The target is the VCBS repeat protein of Pelolinea submarina, possibly a single domain of it.

Target sequence: MYVLPSTGAAFGAAQKWSDGVCQQGCFYADVTGDGLADFIAHDNDGLNVLPSTGSSFGPYSNWSGGPVACDEGCYFADADGDGKADFIAQDMDGIYVLLSNGSSFGAPANCTNGTTVLCDLGCFLGDVTGNGAADFIAQDDDGIWVVPAQ

Starting binder sequence: SIPDEFLETKRAQGQLESAVIILRYILDSARRGEPVDLSEVRRLSGLNEVSRSNLRKQVERGQRSIQKFFARKGVVFIPLEIIDNN

A model of the two together, with the target as the first chain:
């Protein structure tokens, strides 16, 4: 895995930060809350996190304690406003959030009361309510729908 | 069995009981060679405030989840027809 650091106007030379790979998906988010995006590998055994040092990733550890599924979409954003990116899983019956405590992810909580979310034209994360926590934004043929953060 | 293993996995992942009920009904319908009836999905799951289109999407996504799990076990799952006898 190679990183090209930003110079503010361009990208610098490639640096190798890890030999790590991901089988089901690669994600980068600040799950530790230190202001550095970390490497998250979604593998058969769940979510493995390799914390950023600012010049490398690792060592890895499994933060989910087992397999996780996000069959309709997998995302990272700060869902509770605590400055740590959380895991957000879209499944058949809506949105589940696994909160980061900085060293592991908590138990899944369904945030849509068992109601699936339709985002045929796109699913997005961003703080549109201004409270410091990312909201889930769904666009479909009928409009733009907001599932506010908890 | 693969169906039982799938349902155990969904429970271990913290899936809501209403979703597990829907998934079980899909798997039972597949075993009997019957279509998935949205009126039965609503009755069994208790999701009385969910729109018909939302329930249909949940069944479609549930069948995709089953299909992915079965594929990892080397088994083909063919999604069932969805009907509404309301």
């Amino acid at each position: 895995m190679y990183v090209l650091p930003s110079t503010g106007a361009a990208f610098g030379a490639a640096q190798k930060w890890s030999d790590g790979v991901c089988q089901q998906g690669c994600f980068y988010a600040d799950v530790t809350g230190d202001g550095l995006a970390d490497f998250i590998a979604h593998d058969n055994d769940g979510l493995n996190v390799l914390p950023s040092t600012g010049s490398s990733f690792g060592p890895y550890s499994n933060w989910s304690g087992g397999p996780v599924a996000c069959d309709e979409g997998c995302y990272f954003a700060d869902a509770d406003g605590d400055g740590k990116a959380d895991f957000i899983a879209q499944d058949m019956d809506g949105i589940y959030v696994l909160l980061s405590n900085g060293s592991s992810f908590g138990a899944p909580a369904n945030c849509t009361n068992g109601t699936t979310v339709l985002c045929d034209l796109g699913c997005f994360l961003g703080d549109v309510t201004g409270n410091g926590a990312a909201d889930f934004i769904a666009q479909d043929d009928d409009g733009i729908w907001v599932v506010p953060a908890q | 069995s693969i169906p039982d293993e799938f349902l155990e996995t969904k429970r271990a992942q913290g899936q809501l009981e209403s979703a597990v009920i829907i998934l079980r009904y899909i798997l039972d319908s597949a075993r009997r060679g019957e279509p998935v009836d949205l009126s039965e999905v609503r009755r069994l799951s208790g999701l009385n405030e969910v729109s018909r289109s939302n329930l249909r999407k949940q069944v479609e996504r549930g069948q995709r989840s089953i299909q992915k799990f079965f594929a990892r076990k080397g088994v083909v799952f063919i999604p069932l027809e969805i009907i509404d006898n309301n």

All structures and binding outcomes here are model predictions, and experiments might show something different.

The first candidate carries Arg61 to Tyr and Ser65 to Ala, both in the binder's fourth helix, and its predicted affinity rises above that of the starting design. Arg61 forms a salt bridge with the target's Glu72 and hydrogen bonds to Thr116 and the Val117 backbone. Tyrosine gives these up but still lies against Glu72 and Met92, while Ala65 replaces a hydrogen bond to the target's Asp71 with simple contact. Close packing may be worth more here than exposed polar bonds, though neither swap can be credited alone. This candidate becomes the current lead.

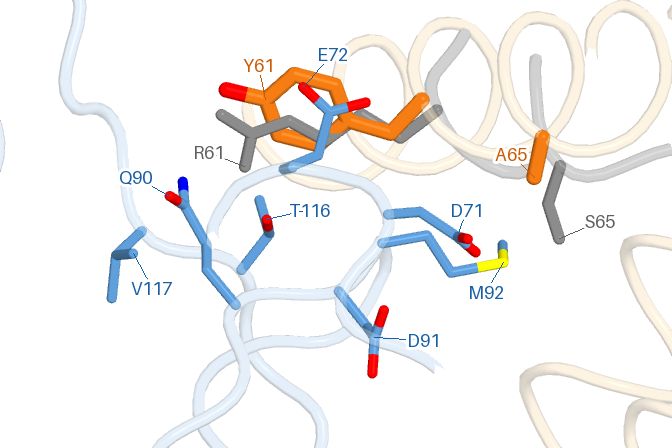
Arg61 to Tyr and Ser65 to Ala near the target's Asp71, Glu72 and Met92, with old side chains in gray, new ones in orange and target residues in blue. The close-ups each come from a single predicted structure, whose polar contacts are dashed; the description keeps to bonds found in a majority of the models.

With Leu23 to Tyr in the binder's second helix, the modelled association seems to improve greatly. Both side chains touch the target's Met92, but an aromatic ring offers methionine a broader face, which may account for part of the gain. Elsewhere, the binder's Gln15 moves its hydrogen bonding from the target's Asp93 and Tyr96 to Asp91, and binder Val50 meets target Thr115. Tyr23 joins the current lead.

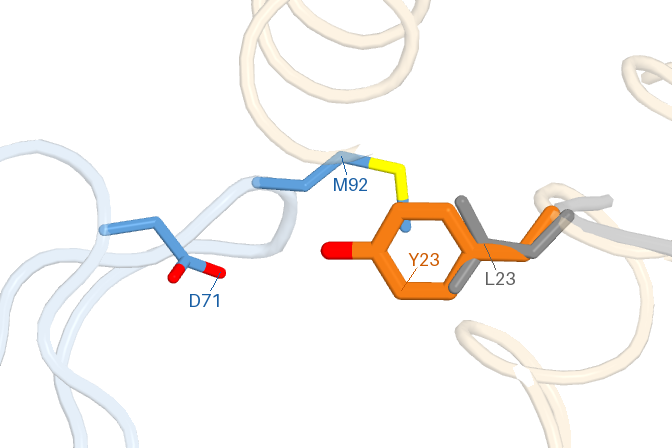
Leu23 to Tyr, shown with the target's Asp71 and Met92.

With Lys68 to Arg installed in the fourth helix, the binder is expected to prove about equivalent to the current lead. Either residue donates a hydrogen bond to the backbone of the target's Asp71, so arginine appears to add nothing that lysine does not already supply. Lys68 stays.

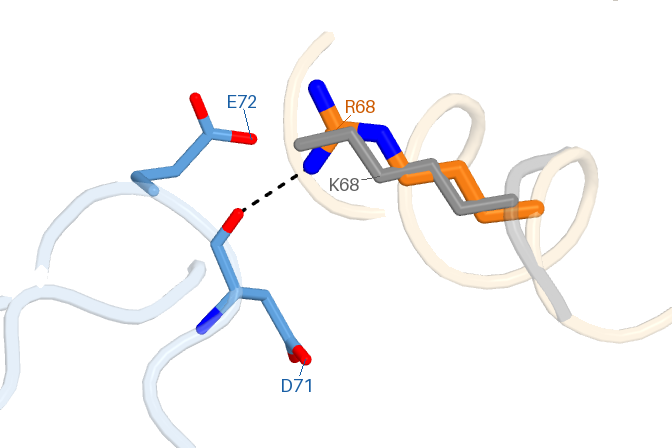
Lys68 to Arg beside the target's Asp71 and Glu72.

Our model suggests that Gln15 to Leu, in the loop after the binder's first helix, severely hinders recognition of the target. Leucine keeps the contact with the target's Tyr96 but sets a nonpolar group against Asp91, where glutamine makes a hydrogen bond. Leaving that carboxylate without this partner is plausibly costly, even though the binder's Lys10 and Tyr23 now reach it. The swap is dropped.

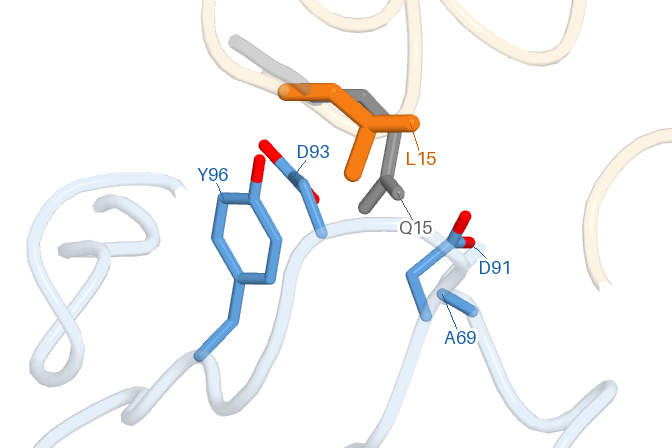
Gln15 to Leu among the target's Ala69, Asp91, Asp93 and Tyr96.

The candidate with Gln13 to Val, in the first helix, has a predicted affinity far below that of the current lead. Valine touches the same target residues as glutamine, Pro67, Val68 and Ala69, so the local contacts do not explain the loss. Farther away, the binder's Val50 and Gln58 both leave the target's Thr115, which hints that the shorter, branched side chain alters how the binder sits.

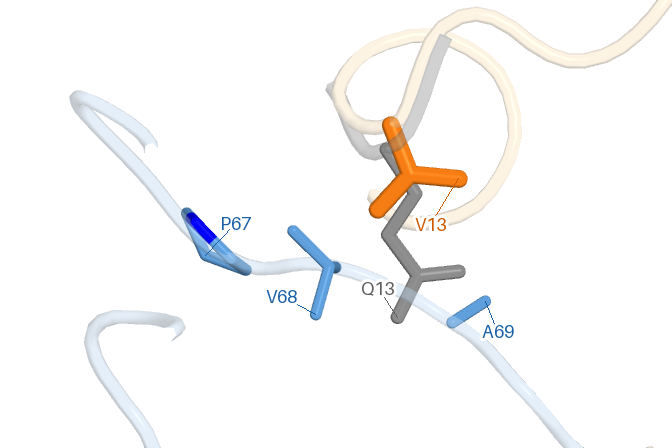
Gln13 to Val against the target's Pro67, Val68 and Ala69.

With Leu16 to Pro in the binder's loop, the computed association deteriorates sharply. Leu16 rests against the target's Tyr96 and Asn110 and also bonds to Tyr96 through its backbone, whereas the variant cannot be placed reliably on the target. Proline lacks an amide hydrogen and restricts the main chain, and either property could disrupt this arrangement.

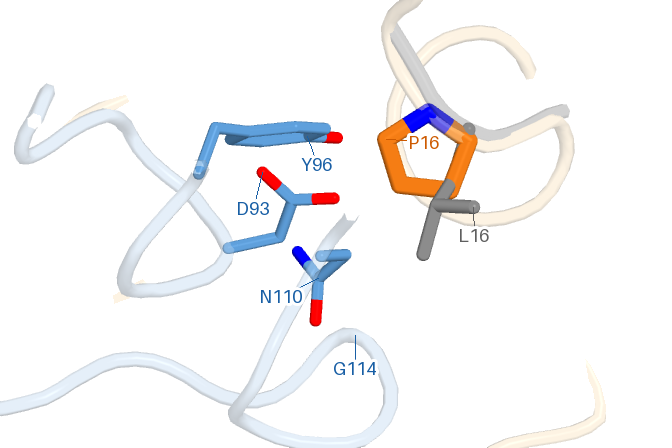
Leu16 to Pro, laid onto the earlier design's pose, with the target's Asp93, Tyr96, Asn110 and Gly114.

With Gln15 to Tyr and Gln58 to Leu installed together, the binder is predicted to be far inferior. No trustworthy complex emerges. In the current lead, Gln58 of the fourth helix nestles among the target's Met92, Asp93, Thr115 and Thr116 and hydrogen bonds to the backbone of Gly114 and Thr116. Leucine cannot make those bonds, and tyrosine may be too bulky to replace Gln15 beside the target's Asp91, but the effects cannot be separated.

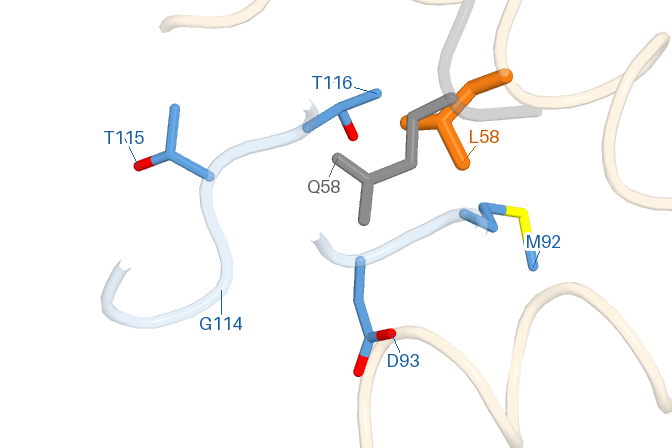
Gln58 to Leu with the target's Met92, Asp93, Gly114, Thr115 and Thr116.

Our model suggests that Arg64 to Tyr combined with Lys68 to Arg, both in the fourth helix, hinders recognition. Tyr64 makes no persistent contact, losing the salt bridge to the target's Glu72. Arg68 picks up a bridge to that glutamate and keeps its bond to the Asp71 backbone, yet this does not compensate. Since Lys68 to Arg is about neutral alone, the loss of Arg64 is the likelier cause.

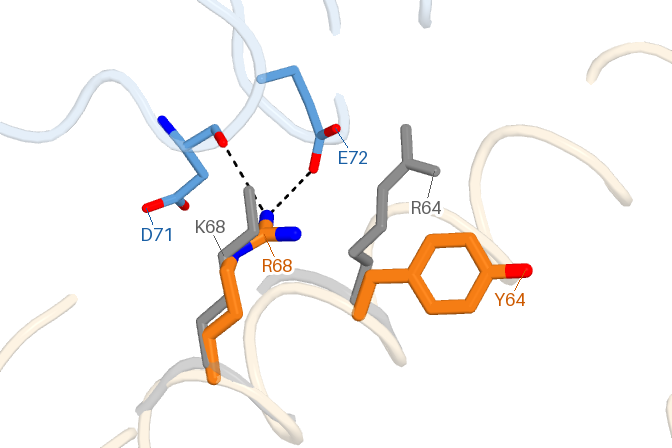
Arg64 to Tyr and Lys68 to Arg facing the target's Asp71 and Glu72.

The candidate bearing Gln58 to Arg shows a steep fall in predicted affinity, and its position on the target becomes uncertain. Arginine can donate hydrogen bonds, but it is longer than glutamine and charged. It probably cannot fit between the target's Met92 and Thr116 while meeting the backbone groups that glutamine reaches.

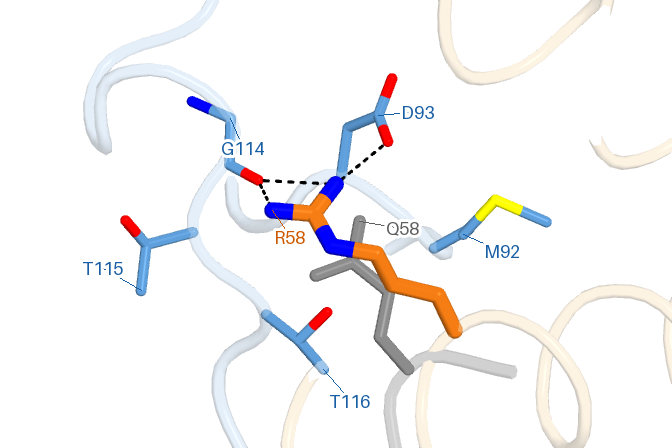
Gln58 to Arg among the target's Met92, Asp93, Gly114, Thr115 and Thr116.

With Gln15 to Arg and Ala65 to Ser, the modelled association seems to deteriorate. Arg15 forms a salt bridge with the target's Asp91, bonds to the Ala69 backbone and stays against Tyr96, while Ser65 restores the original hydrogen bond to Asp71. However, the binder's Gln13 loses its hold on the target's Pro67, Val68 and Ala69. The new polar bonds may come at the expense of that packing, although either swap could be responsible.

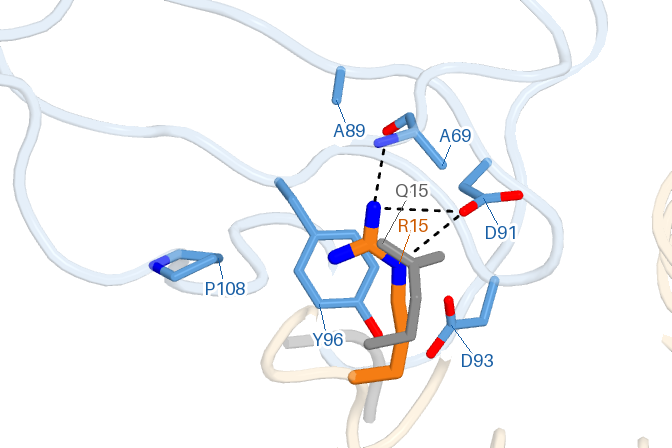
Gln15 to Arg with the target's Ala69, Asp91, Asp93 and Tyr96.

With Gln13 to Arg and Val50 to Leu installed, the binder is expected to prove much inferior, and the model finds no dependable way to seat it. Both swaps enlarge residues already in contact: Gln13 with the target's stretch from Pro67 to Ala69, and Val50, in a binder loop, with the target's Thr115. Crowding is conceivable at either site.

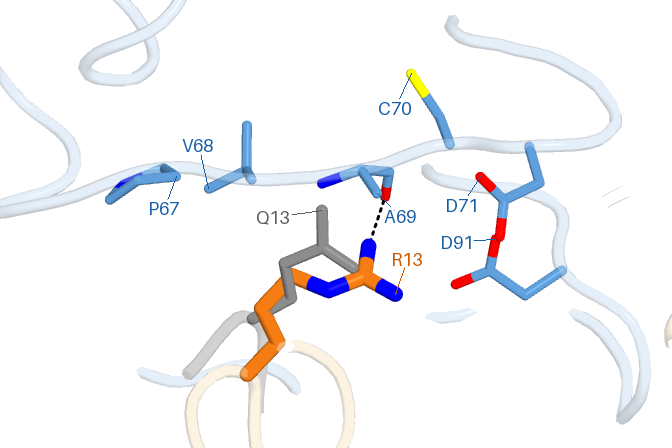
Gln13 to Arg near the target's Pro67, Val68, Ala69 and Asp91.

Our model suggests that Tyr23 to Phe hinders recognition of the target. The ring still covers the target's Met92, but binder Gln15 loses its bond to target Asp91 and binder Gln58 its contact with target Thr115. With both leucine and phenylalanine faring worse than tyrosine, the hydroxyl appears to matter along with the ring. It makes no evident hydrogen bond to the target in the current lead, so its role remains unexplained.

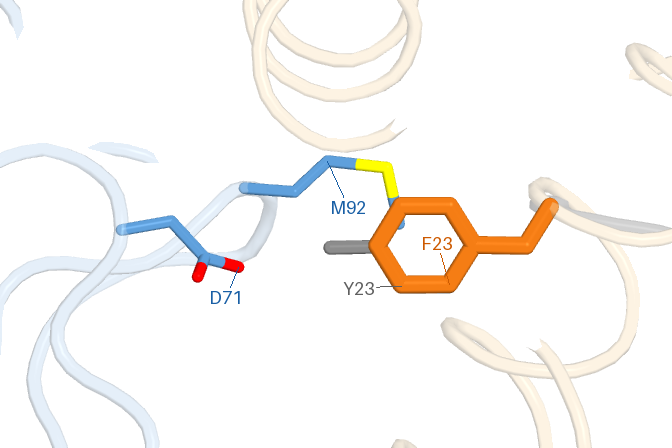
Tyr23 to Phe beside the target's Met92 and Asp71.

The candidate with Gln15 to His has a much lower predicted affinity than the current lead. Like leucine, histidine touches the target's Asp91 and Tyr96 without hydrogen bonding to the aspartate. Polarity alone thus seems insufficient, and the reach and flexibility of glutamine may be what place a donor where it is needed.

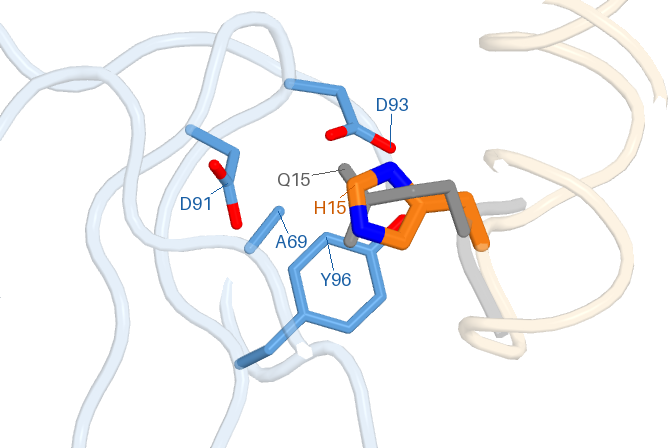
Gln15 to His among the target's Ala69, Asp91, Asp93 and Tyr96.

With Gly14 to Ala in the binder's loop and Lys57 to Arg in its fourth helix, the computed association weakens. Glycine only grazes the target's Tyr96 and Pro108, whereas alanine settles against Pro108. Arg57 keeps lysine's contact with the target's Leu118 and bridges to Asp120, as lysine itself does in some models. Meanwhile, binder Gln15 lets go of target Asp91, and binder Val50 and Gln58 of target Thr115. The loop may need glycine's flexibility, but the pairing leaves this open.

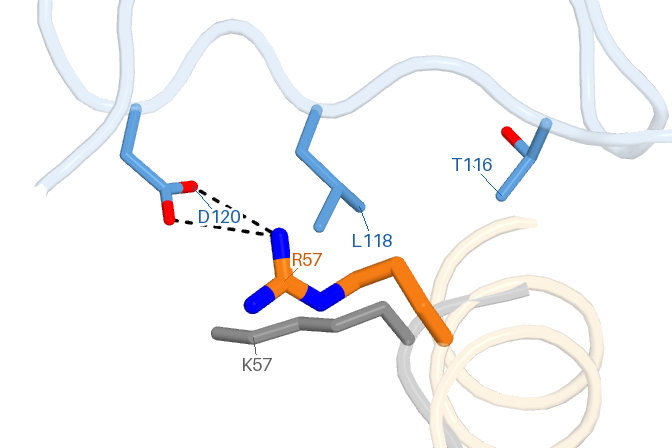
Lys57 to Arg with the target's Thr116, Leu118 and Asp120.

With Lys10 to Leu installed in the first helix, the binder is predicted to be far inferior. In the current lead, Lys10 forms a salt bridge with the target's Asp71. Leucine has neither the charge nor the reach for this, and the variant finds no reliable binding position, suggesting that the lysine helps to anchor its helix.

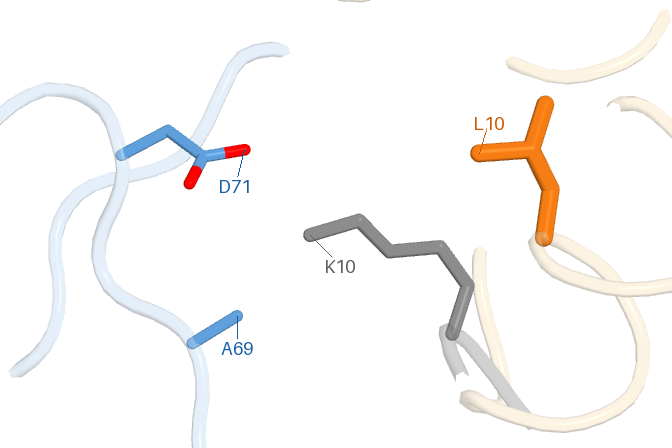
Lys10 to Leu near the target's Ala69 and Asp71.

Our model suggests that Lys10 to Arg strongly hinders recognition. The salt bridge to the target's Asp71 survives, so positive charge cannot be the whole requirement. The binder's Val50 and Gln58 lose contact with the target's Thr115, and Gln58 loses its bond to the Thr116 backbone. The larger guanidinium group may shift the binder, though the local contacts do not show how.

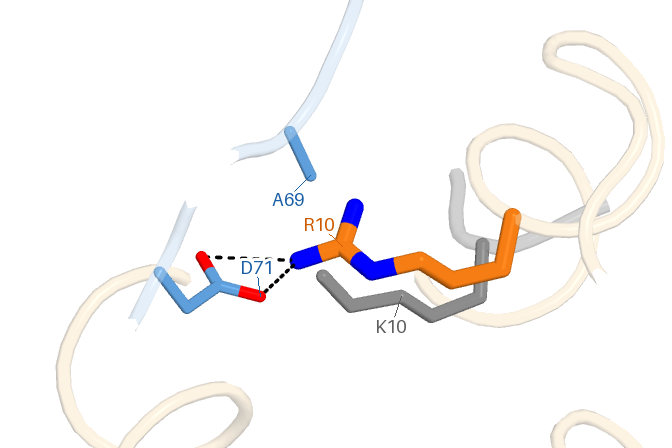
Lys10 to Arg near the target's Ala69 and Asp71.

The candidate carrying Gln13 to Tyr falls below the current lead in predicted affinity. Tyrosine leaves the target's Pro67, keeps Val68 and Ala69, reaches Pro108, and hydrogen bonds to Asp91 and the Ala69 backbone. Its neighbours in the binder seem to pay for this, as Gln15 moves from target Asp91 to Asp93 and Leu16 loses its packing against target Tyr96. The decline is milder than with valine, but Gln13 stays.

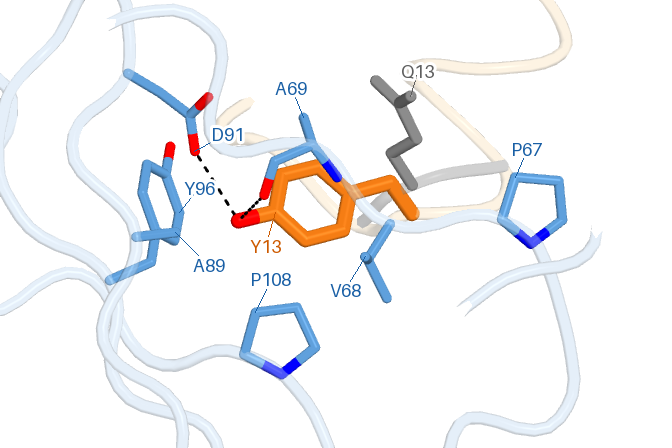
Gln13 to Tyr with the target's Pro67, Val68, Ala69, Asp91 and Pro108.

With Gln58 to Glu, the modelled association deteriorates severely, leaving no credible complex. Glutamate is nearly the same shape as glutamine, but it cannot donate hydrogen bonds to the backbone around the target's Gly114 and Thr116, and it brings a negative charge close to Asp93. Taken with the arginine result, this suggests a site that needs both glutamine's size and its neutral amide.

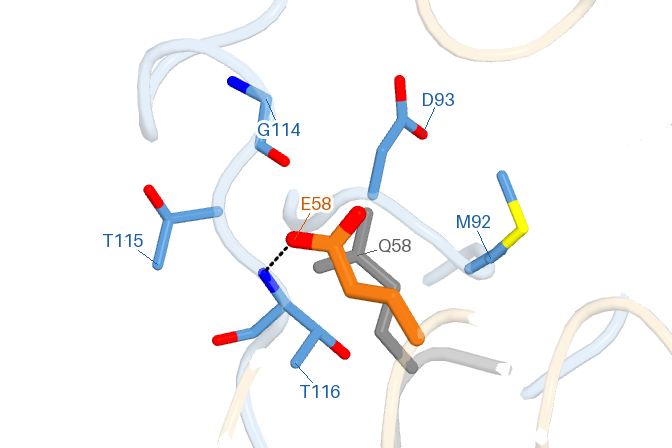
Gln58 to Glu among the target's Met92, Asp93, Gly114, Thr115 and Thr116.

With Asn54 to Arg installed in the fourth helix, the binder is expected to prove superior to the current lead. Asparagine only brushes the target's Thr116 and Leu118. Arginine lies along Leu118 and extends to a salt bridge with Asp140, plausibly adding both nonpolar contact and charge pairing at a position that had little to lose. The swap is kept.

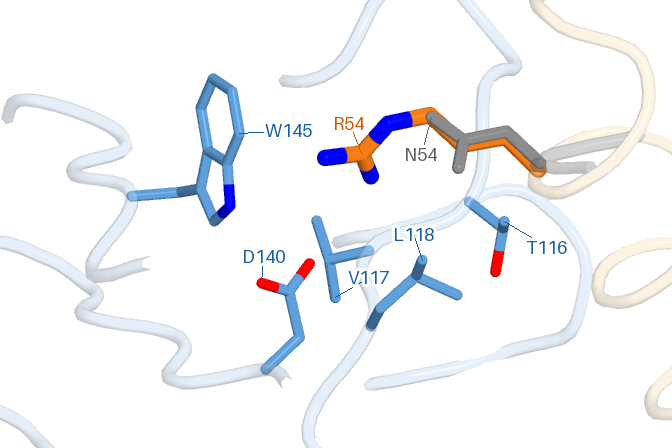
Asn54 to Arg with the target's Thr116, Leu118, Asp140 and Trp145.

That candidate is the best overall. It combines Leu23 to Tyr, Asn54 to Arg, Arg61 to Tyr and Ser65 to Ala, has a confidently modelled interface, and is predicted to bind far better than the starting design.

Final binder sequence: SIPDEFLETKRAQGQLESAVIIYRYILDSARRGEPVDLSEVRRLSGLNEVSRSRLRKQVEYGQRAIQKFFARKGVVFIPLEIIDNN

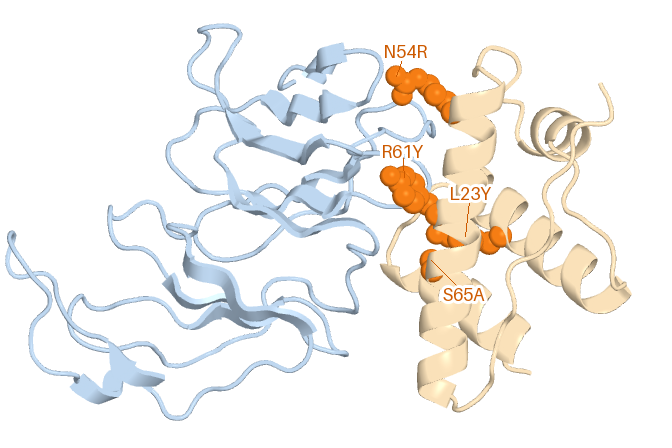
The whole final complex, with the target in pale blue, the binder in pale orange and the side chains that differ from the start as orange spheres.

Against this target, the predictions favor a binder that surrounds the target's Met92 with packing side chains, here Ile22, Tyr23 and Tyr61, with tyrosine preferred to leucine or phenylalanine at position 23. They also favor neutral amides at particular binder positions: Gln58 for the target backbone at Gly114 and Thr116, Gln15 for Asp91 and Tyr96, and Gln13 for the stretch from Pro67 to Ala69. The binder's Leu16 supplies both packing and a backbone bond to the target's Tyr96, and the small Ala65 suits the surface of Asp71, at least in company with Tyr61.

Around this core, the predictions favor positive binder residues facing the target's acidic ones: Lys10 for Asp71, Arg64 for Glu72, Lys57 for Asp120 and Arg54 for Asp140, the last two also lying along Leu118. Lysine and arginine serve about equally at binder position 68, but position 10 prefers lysine. The changes to avoid are proline at position 16, a charge of either sign at 58, removal of the arginine at 64, and replacements at 13 or 15 that win local contacts while unsettling their neighbours.